# An antibody Fv against SpoVG

The target was the septation protein SpoVG from Heliobacterium, or possibly one domain of it. The binding site combined a helix, a pair of strands with the short loop joining them, and neighbouring loops.

Target sequence: MMITNVQISQVNLDKIKAIVSITFDDALTVNDIRIIEGPKGKIVEMPRRRPMNDVNKYIAHPLTTQAWQMITDSIMEAYEKSTTEGNQREG

Starting Fv: VH: QVQLQQSGAELMKPGASVKISCKATGYTFRKHLMEWVKQRPGHGLEWIGEIDSEAGKANYNEKFKGKATFTADTSSNTAYMQLSSLTSEDSAVYYCARYYVYMPAAFEYWGQGTSVTVSS VL: DIKMTQSPSSMYASLGERVTITCKASQDIDDYLSWFQQKPGKSPKTLIYRADNLADGVPSRFSGSGSGQDYSLTISSLEYEDMGIYYCLQYYSGPYTFGSGTKLEIK

Structure prediction before any mutation:
Amino acid sequence: MMITNVQISQVNLDKIKAIVSITFDDALTVNDIRIIEGPKGKIVEMPRRRPMNDVNKYIAHPLTTQAWQMITDSIMEAYEKSTTEGNQREG
Amino acid sequence: QVQLQQSGAELMKPGASVKISCKATGYTFRKHLMEWVKQRPGHGLEWIGEIDSEAGKANYNEKFKGKATFTADTSSNTAYMQLSSLTSEDSAVYYCARYYVYMPAAFEYWGQGTSVTVSS
Amino acid sequence: DIKMTQSPSSMYASLGERVTITCKASQDIDDYLSWFQQKPGKSPKTLIYRADNLADGVPSRFSGSGSGQDYSLTISSLEYEDMGIYYCLQYYSGPYTFGSGTKLEIK
């Protein structure tokens, strides 16, 4: 399973820095992934249900640490690239 | 495959300094933090501190400020901890462990440990 | 500093039993909690991170739960290889702090 697209929508809503969509094998997209400012740097958070009384926190999530890290590495690489290009867009 | 390989055991005299290495493979070393942990029999596990591998910025547990100094070399993907002014209380096994920033996942990979023995 | 109160300090259990180990933090740690297993002479092995995420290669009989200040590690059906010392760690706020450990032995 390969990531075939990463879309970054930069926002400035308090700790939320971006909303992200990823596409696997040009066949499945996961929306509403968030990049959040955390204490040790930016954190990638998979789409979540309401935080209160939620037994299954995530609507979609990787099942292995290897998959988590592959996905979050790809998202952060794309985010850093878009931040550089985004600084030039509004010129 | 993530691996953390630590330097070998050290037998040291009181008052000396020792430098422990932790070589990382299998990930982008500069994008994550390296954690350091002390274990003595009867004292459990103690967090010594951490270093941001790229920035070289370290955060120390106050108990170890002045005792431990962290450095990192991104060209060799190696983190280091130096312990100064060794006493018998510094005799312990020392571990490095990775802090993966983006999830975050603390300590999901550990080095094999480095035993430091300070003779009296 | 955030104090981690781990219980029990030691226990005996039988093969196939459900085992639960707890950690209580002195303040809300927002699920920034990991569980480790350590066998004699070996480095700690990570079982759970961020309260309920199973680390790769860890058997599915291990699970983490809890929120806020109260967290648990459960072994659904104890196996012989599960003997060892278990630790929790909060990494919400520095200094990061470990529980005092739980020694698990099989009757």

Every structure and outcome here was computed, with effects on binding inferred from modelled complexes rather than measured. Antibody residues carry HC (heavy chain) or LC (light chain), and residues without a prefix belong to the target. Numbering is sequential along each chain and follows no antibody scheme.

In the starting model, HC CDR3 lay against the helix at W68, Q69, T72, D73 and M76 and reached the strand residues G41, I43 and V44. Both chains met the loop residue K40, while LC CDR2 contacted K57 and the start of the helix. Each candidate was made from the current lead and compared with it.

## HC CDR3 and the K40 loop

The first candidate, HC Y100W/LC Y96R, was predicted to weaken binding greatly. HC Y100, in CDR3, had packed against Q69 and D73 and hydrogen-bonded to T72, D73 and the Q69 backbone. LC Y96, in its own chain's CDR3, had hydrogen-bonded to K40. The mutant could not be placed reliably on the target. Tryptophan may have crowded the helix, or arginine may have repelled the lysine, but the pair did not separate these possibilities.

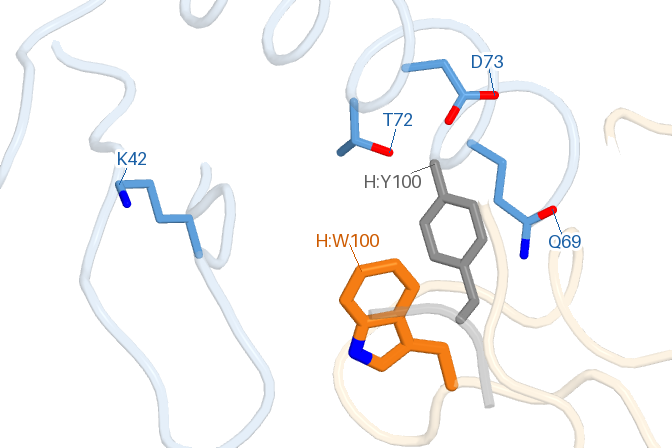
HC Y100W is laid onto the earlier design's pose near K42, Q69, T72 and D73, with the old side chain gray, the new one orange and target residues blue. Throughout, dashed lines are the polar contacts of just the one model drawn; the text goes by what most predictions agree on, which may be fewer bonds.

With HC E50T, predicted affinity was far lower. This CDR2 glutamate had formed a salt bridge with K40, and the threonine variant had no dependable binding pose. Threonine is shorter and uncharged, so the lysine probably lost an important partner.

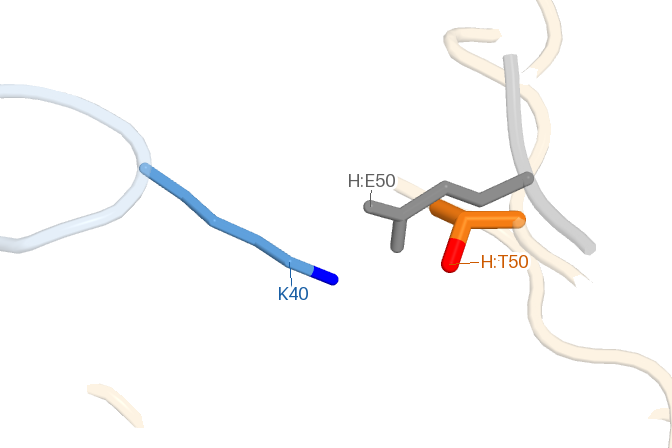
HC E50T is shown with target K40.

HC Y102T/A106P, both in CDR3, was predicted to be strongly deleterious. HC Y102 had made a backbone-to-backbone hydrogen bond with V44 while its ring rested on T72, D73 and M76, linking strand and helix. HC A106 had no persistent target contact. No trustworthy complex emerged. A short, branched threonine may have failed to reach the helix, although the proline could also have altered the loop.

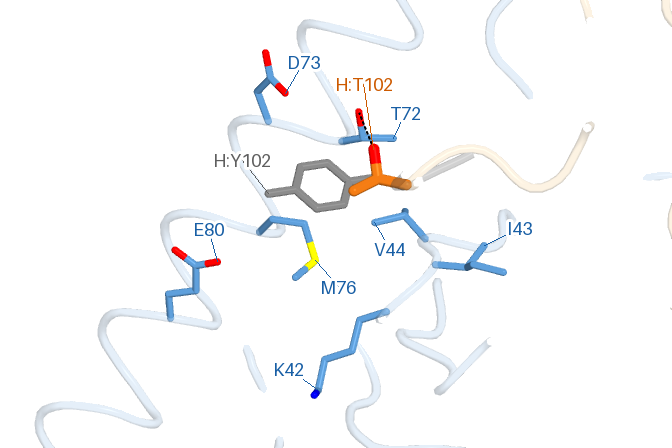
HC Y102T is shown with target K42, I43, V44, T72, D73, M76 and E80.

Predicted binding was also much weaker for HC E50P. Again the salt-bridge partner of K40 was removed, and again the model found no convincing arrangement. Proline can distort a backbone, but the similar result with threonine pointed to the missing carboxylate as the shared cause.

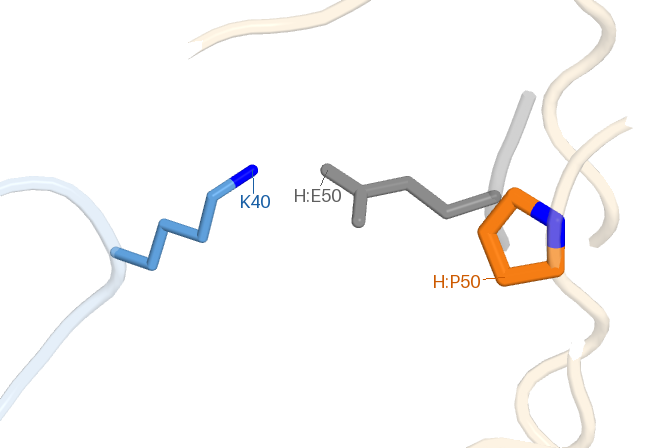
HC E50P is shown with target K40.

## Aromatic side chains across the interface

HC Y100F/LC D52I was predicted to be neutral. Phenylalanine gave up the tyrosine's hydrogen bonds but packed against W68 and Q69. In LC CDR2, isoleucine traded the salt bridge with K57 for packing on V55. The Fv shifted, and HC K31 changed its salt-bridge partner from E80 to D73. Neither the hydroxyl nor the acid appeared indispensable in this combination, perhaps because new contacts compensated.

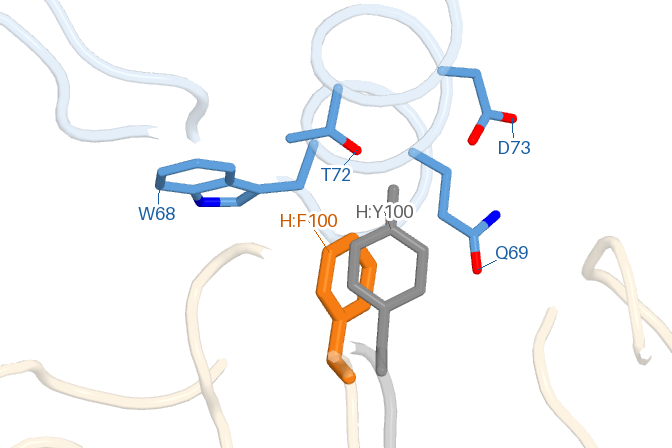
HC Y100F is shown with target W68, Q69, T72 and D73.

HC Y99W left predicted affinity about the same. Both rings at this CDR3 position packed on K40, whose long hydrocarbon stem suits an aromatic neighbour. The pose moved, adding HC L33 packing on K40 and an HC Y109 hydrogen bond to T65. It lost the HC K31 salt bridge with E80 and the hydrogen bonds from HC R98 and HC Y100 to Q69. Gains and losses seemed to balance.

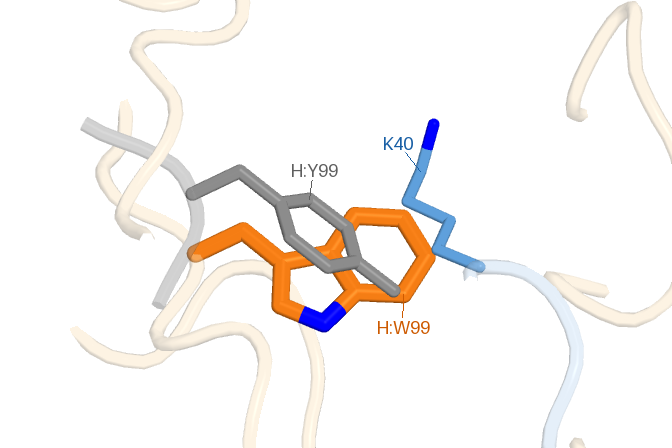
HC Y99W is shown with target K40.

HC Y99F was predicted to weaken binding. Phenylalanine still packed on K40, and the shifted pose lost the same bonds to E80 and Q69, while HC E35 gained a salt bridge with K40. The contacts did not readily explain the difference from tryptophan. Tyrosine and tryptophan both have a polar group and a more electron-rich ring, which might suit the lysine better.

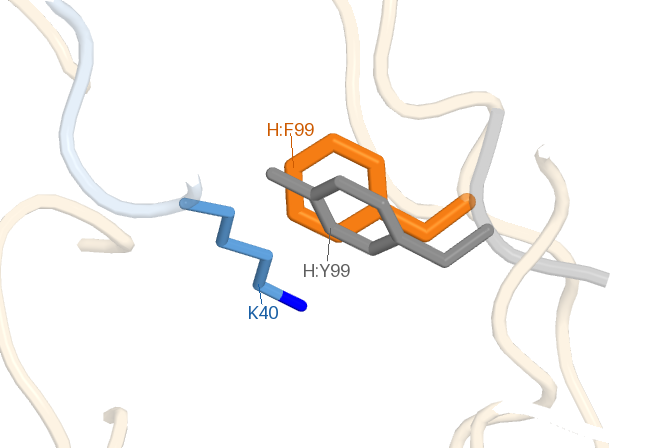
HC Y99F is shown with target K40.

For HC V101W/Y102F, predicted binding was far weaker. HC V101 had sat against G41, and HC Y102 had bridged V44 and the helix. The double mutant yielded no reliable pose. A valine nestled against glycine may leave little room for tryptophan, though loss of the neighbouring hydroxyl could not be excluded as a cause.

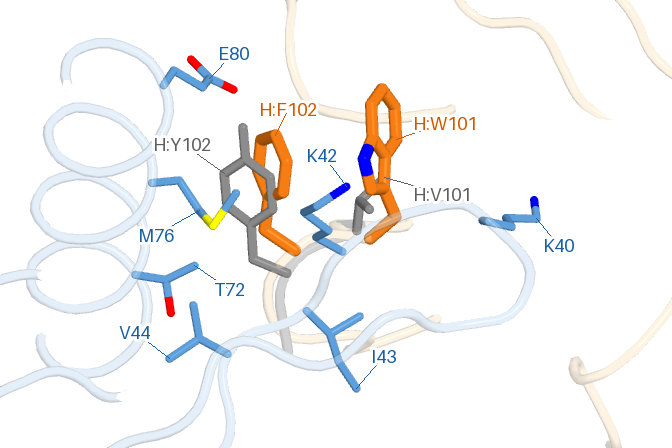
HC V101W and HC Y102F are shown with target K40, K42, I43, V44, T72, M76 and E80.

LC A55Y, in CDR2, made little difference to predicted binding. Alanine had only grazed T65, whereas tyrosine packed against it. LC Y92 also gained packing on P39, but HC R98, HC V101 and HC M103 lost contacts with Q69 or G41. Extra surface here was apparently offset in HC CDR3, and the starting design remained the current lead.

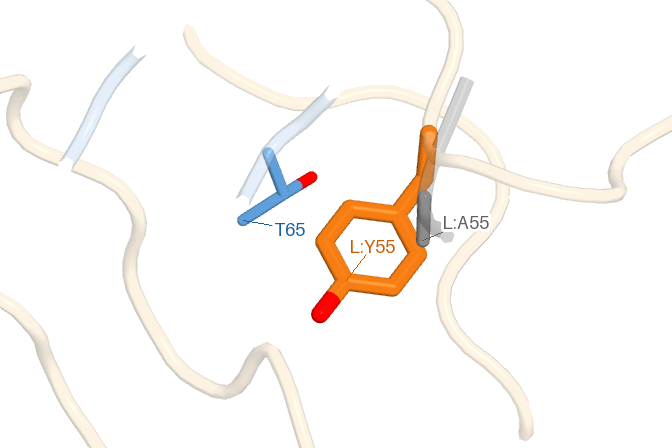
LC A55Y is shown with target T65.

## The CDR3 loops of both chains

HC P104G was predicted to strengthen binding. Proline had packed on I43, which glycine scarcely reached, so the benefit probably arose elsewhere. The Fv repositioned: HC Y100 packed on W68, HC L33 packed on K40, and HC R30 formed a salt bridge with D73. The HC K31 salt bridge with E80 and hydrogen bonds to Q69 were lost. Replacing a rigid residue with a flexible one may have let CDR3 settle more comfortably. This candidate became the current lead.

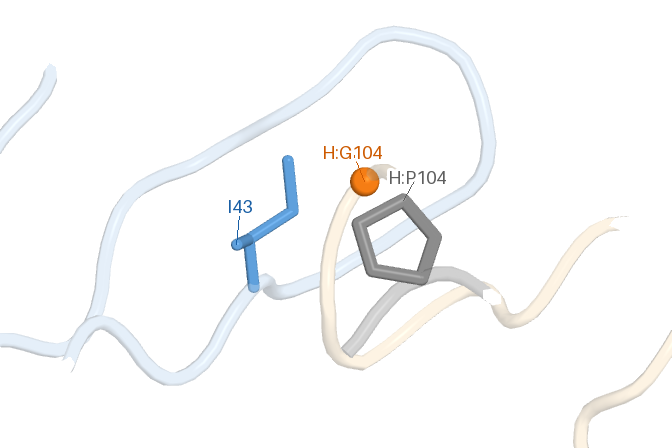
HC P104G is shown with target I43.

Predicted affinity was higher with LC G94D. The glycine had made no lasting contact, while aspartate formed a salt bridge with K40, joining HC E50 around that lysine. LC Y96 also packed on K40, although HC R30 lost D73 and HC Y100 lost its packing on W68. Added negative charge beside the lysine was the likeliest explanation, and the mutation was carried forward.

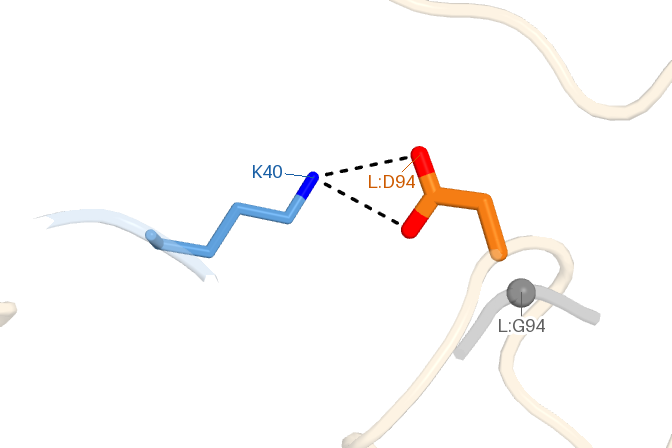
LC G94D is shown with target K40.

On this background, HC A106P alone was predicted to be neutral. Neither alanine nor proline engaged the target consistently, though LC D52 lost packing on K57 and LC Y96 lost its hydrogen bond to K40. This tolerance hinted that threonine had been the problem in HC Y102T/A106P, but the loop had changed since then. The proline was not adopted from this candidate.

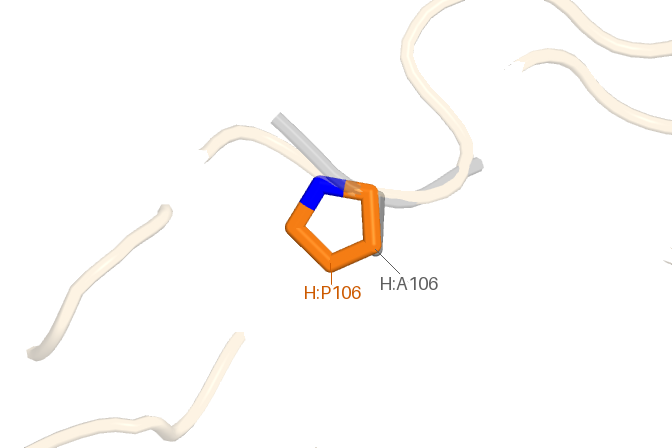
HC A106P is shown, with no target residue close enough to be drawn.

## LC contacts with the target's loops

LC N53D, in CDR2, left predicted binding essentially unchanged. Asparagine had hydrogen-bonded to Y58. Aspartate kept that bond, packed on Y58 and added a salt bridge with K57, while LC Y96 lost its hydrogen bond to K40. A new charge pair thus did not guarantee a gain, possibly because this one competed with water at the edge of the site.

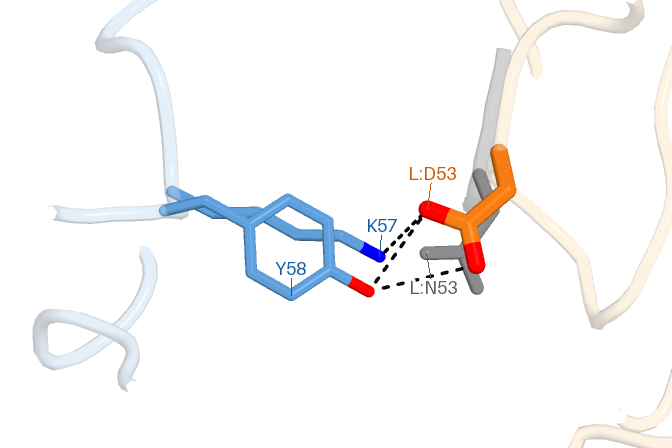
LC N53D is shown with target K57 and Y58.

LC Y92M, in CDR3, was likewise predicted to be neutral. Tyrosine had only brushed P39, and the more flexible methionine packed against it. That small nonpolar contact seemed to add little, and the current lead stayed as it was.

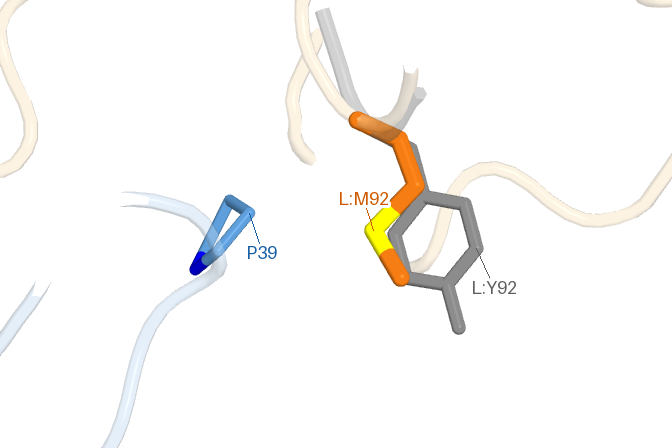
LC Y92M is shown with target P39.

## HC CDR3 and the helix

HC M103R was predicted to be beneficial. Methionine and arginine both packed on W68, but arginine's flat, positively charged end can interact favourably with a tryptophan ring. HC Y100 also regained packing on W68 and hydrogen-bonded to the backbone of W68 and Q69. The gain may therefore have reflected both the new side chain and a better-seated neighbour. The arginine entered the current lead.

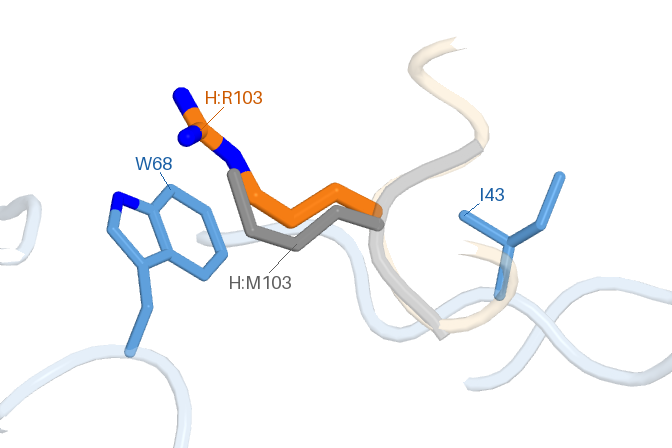
HC M103R is shown with target I43 and W68.

Predicted affinity barely moved with HC Y27L/Y102Q. In CDR1, leucine gave up a marginal contact with Q69. Glutamine at HC 102 preserved both the backbone hydrogen bond with V44 and the packing on T72 and M76, and LC N53 gained packing on Y58. An aromatic ring was apparently unnecessary here on this background. Glutamine's length may have allowed what threonine's did not, though each was tested alongside another mutation. Neither change was kept.

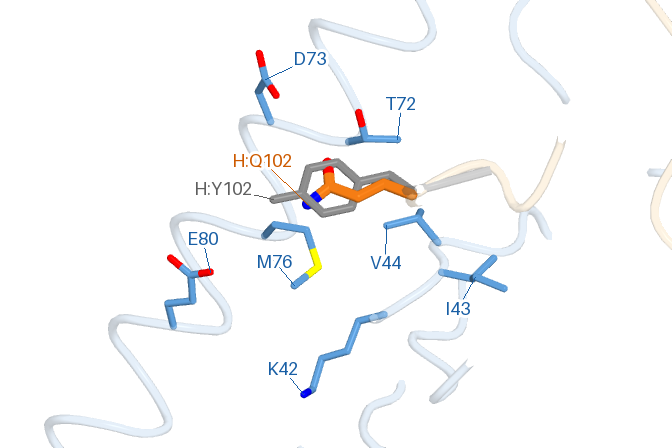
HC Y102Q is shown with target K42, I43, V44, T72, D73, M76 and E80.

With HC A105M/A106P, predicted binding was stronger. Neither CDR3 position held a steady target contact before or after. Elsewhere, HC E108 gained a hydrogen bond to T65, and HC V2 stopped packing on it. The effect was presumably indirect, through the shape of the loop. Proline alone had been neutral on an earlier lead, but methionine was never tested alone, so the credit belonged to the pair, which was retained.

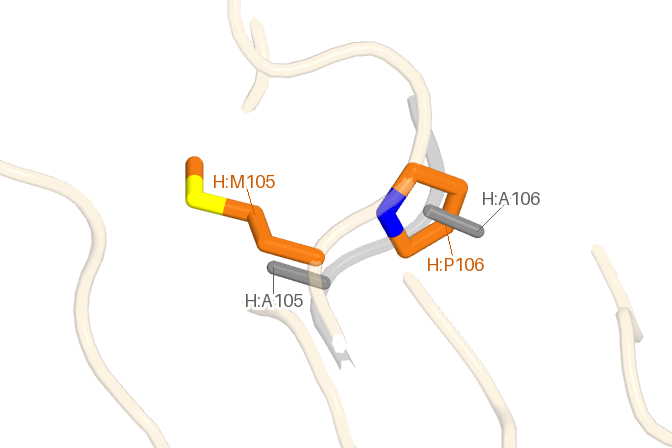
HC A105M and HC A106P are shown, with no target residue close enough to be drawn.

## The interface as a whole

The best design carried HC M103R/P104G/A105M/A106P and LC G94D. Its predicted binding was far stronger than that of the starting Fv, and its interface was modelled with confidence.

Final Fv: VH: QVQLQQSGAELMKPGASVKISCKATGYTFRKHLMEWVKQRPGHGLEWIGEIDSEAGKANYNEKFKGKATFTADTSSNTAYMQLSSLTSEDSAVYYCARYYVYRGMPFEYWGQGTSVTVSS VL: DIKMTQSPSSMYASLGERVTITCKASQDIDDYLSWFQQKPGKSPKTLIYRADNLADGVPSRFSGSGSGQDYSLTISSLEYEDMGIYYCLQYYSDPYTFGSGTKLEIK

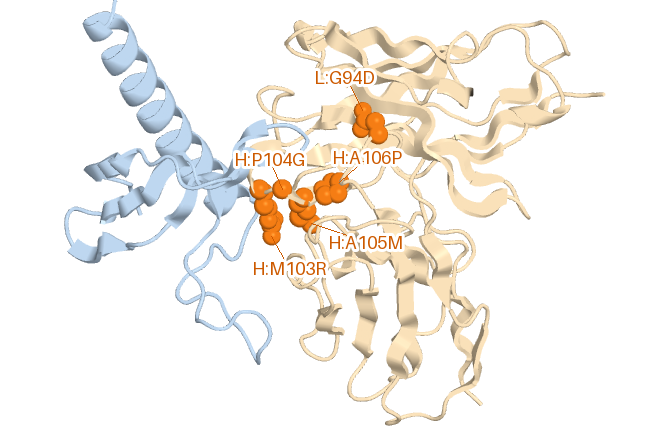
The whole final complex is shown with the target pale blue, the binder pale orange and the side chains that differ from the start as orange spheres.

The predictions favoured surrounding K40 with acids at HC 50 and LC 94, and with tyrosine or tryptophan at HC 99. Along the helix, they favoured an aromatic ring at HC 100 against W68 and Q69, and arginine at HC 103 against W68. HC 102 paired its backbone with V44 and accepted tyrosine or glutamine reaching T72 and M76, while a compact valine at HC 101 lay against G41. Glycine at HC 104 and the methionine-proline pair after it were preferred, probably for the loop shape they allowed.

The clearest things to avoid were removing the acid at HC 50 and, less severely, placing phenylalanine at HC 99. The pairs HC Y100W/LC Y96R, HC Y102T/A106P and HC V101W/Y102F were strongly disfavoured, suggesting caution with extra bulk at HC 100 or HC 101, a short side chain at HC 102, and positive charge beside K40. Added LC contacts with P39, K57 or T65 brought no predicted gain.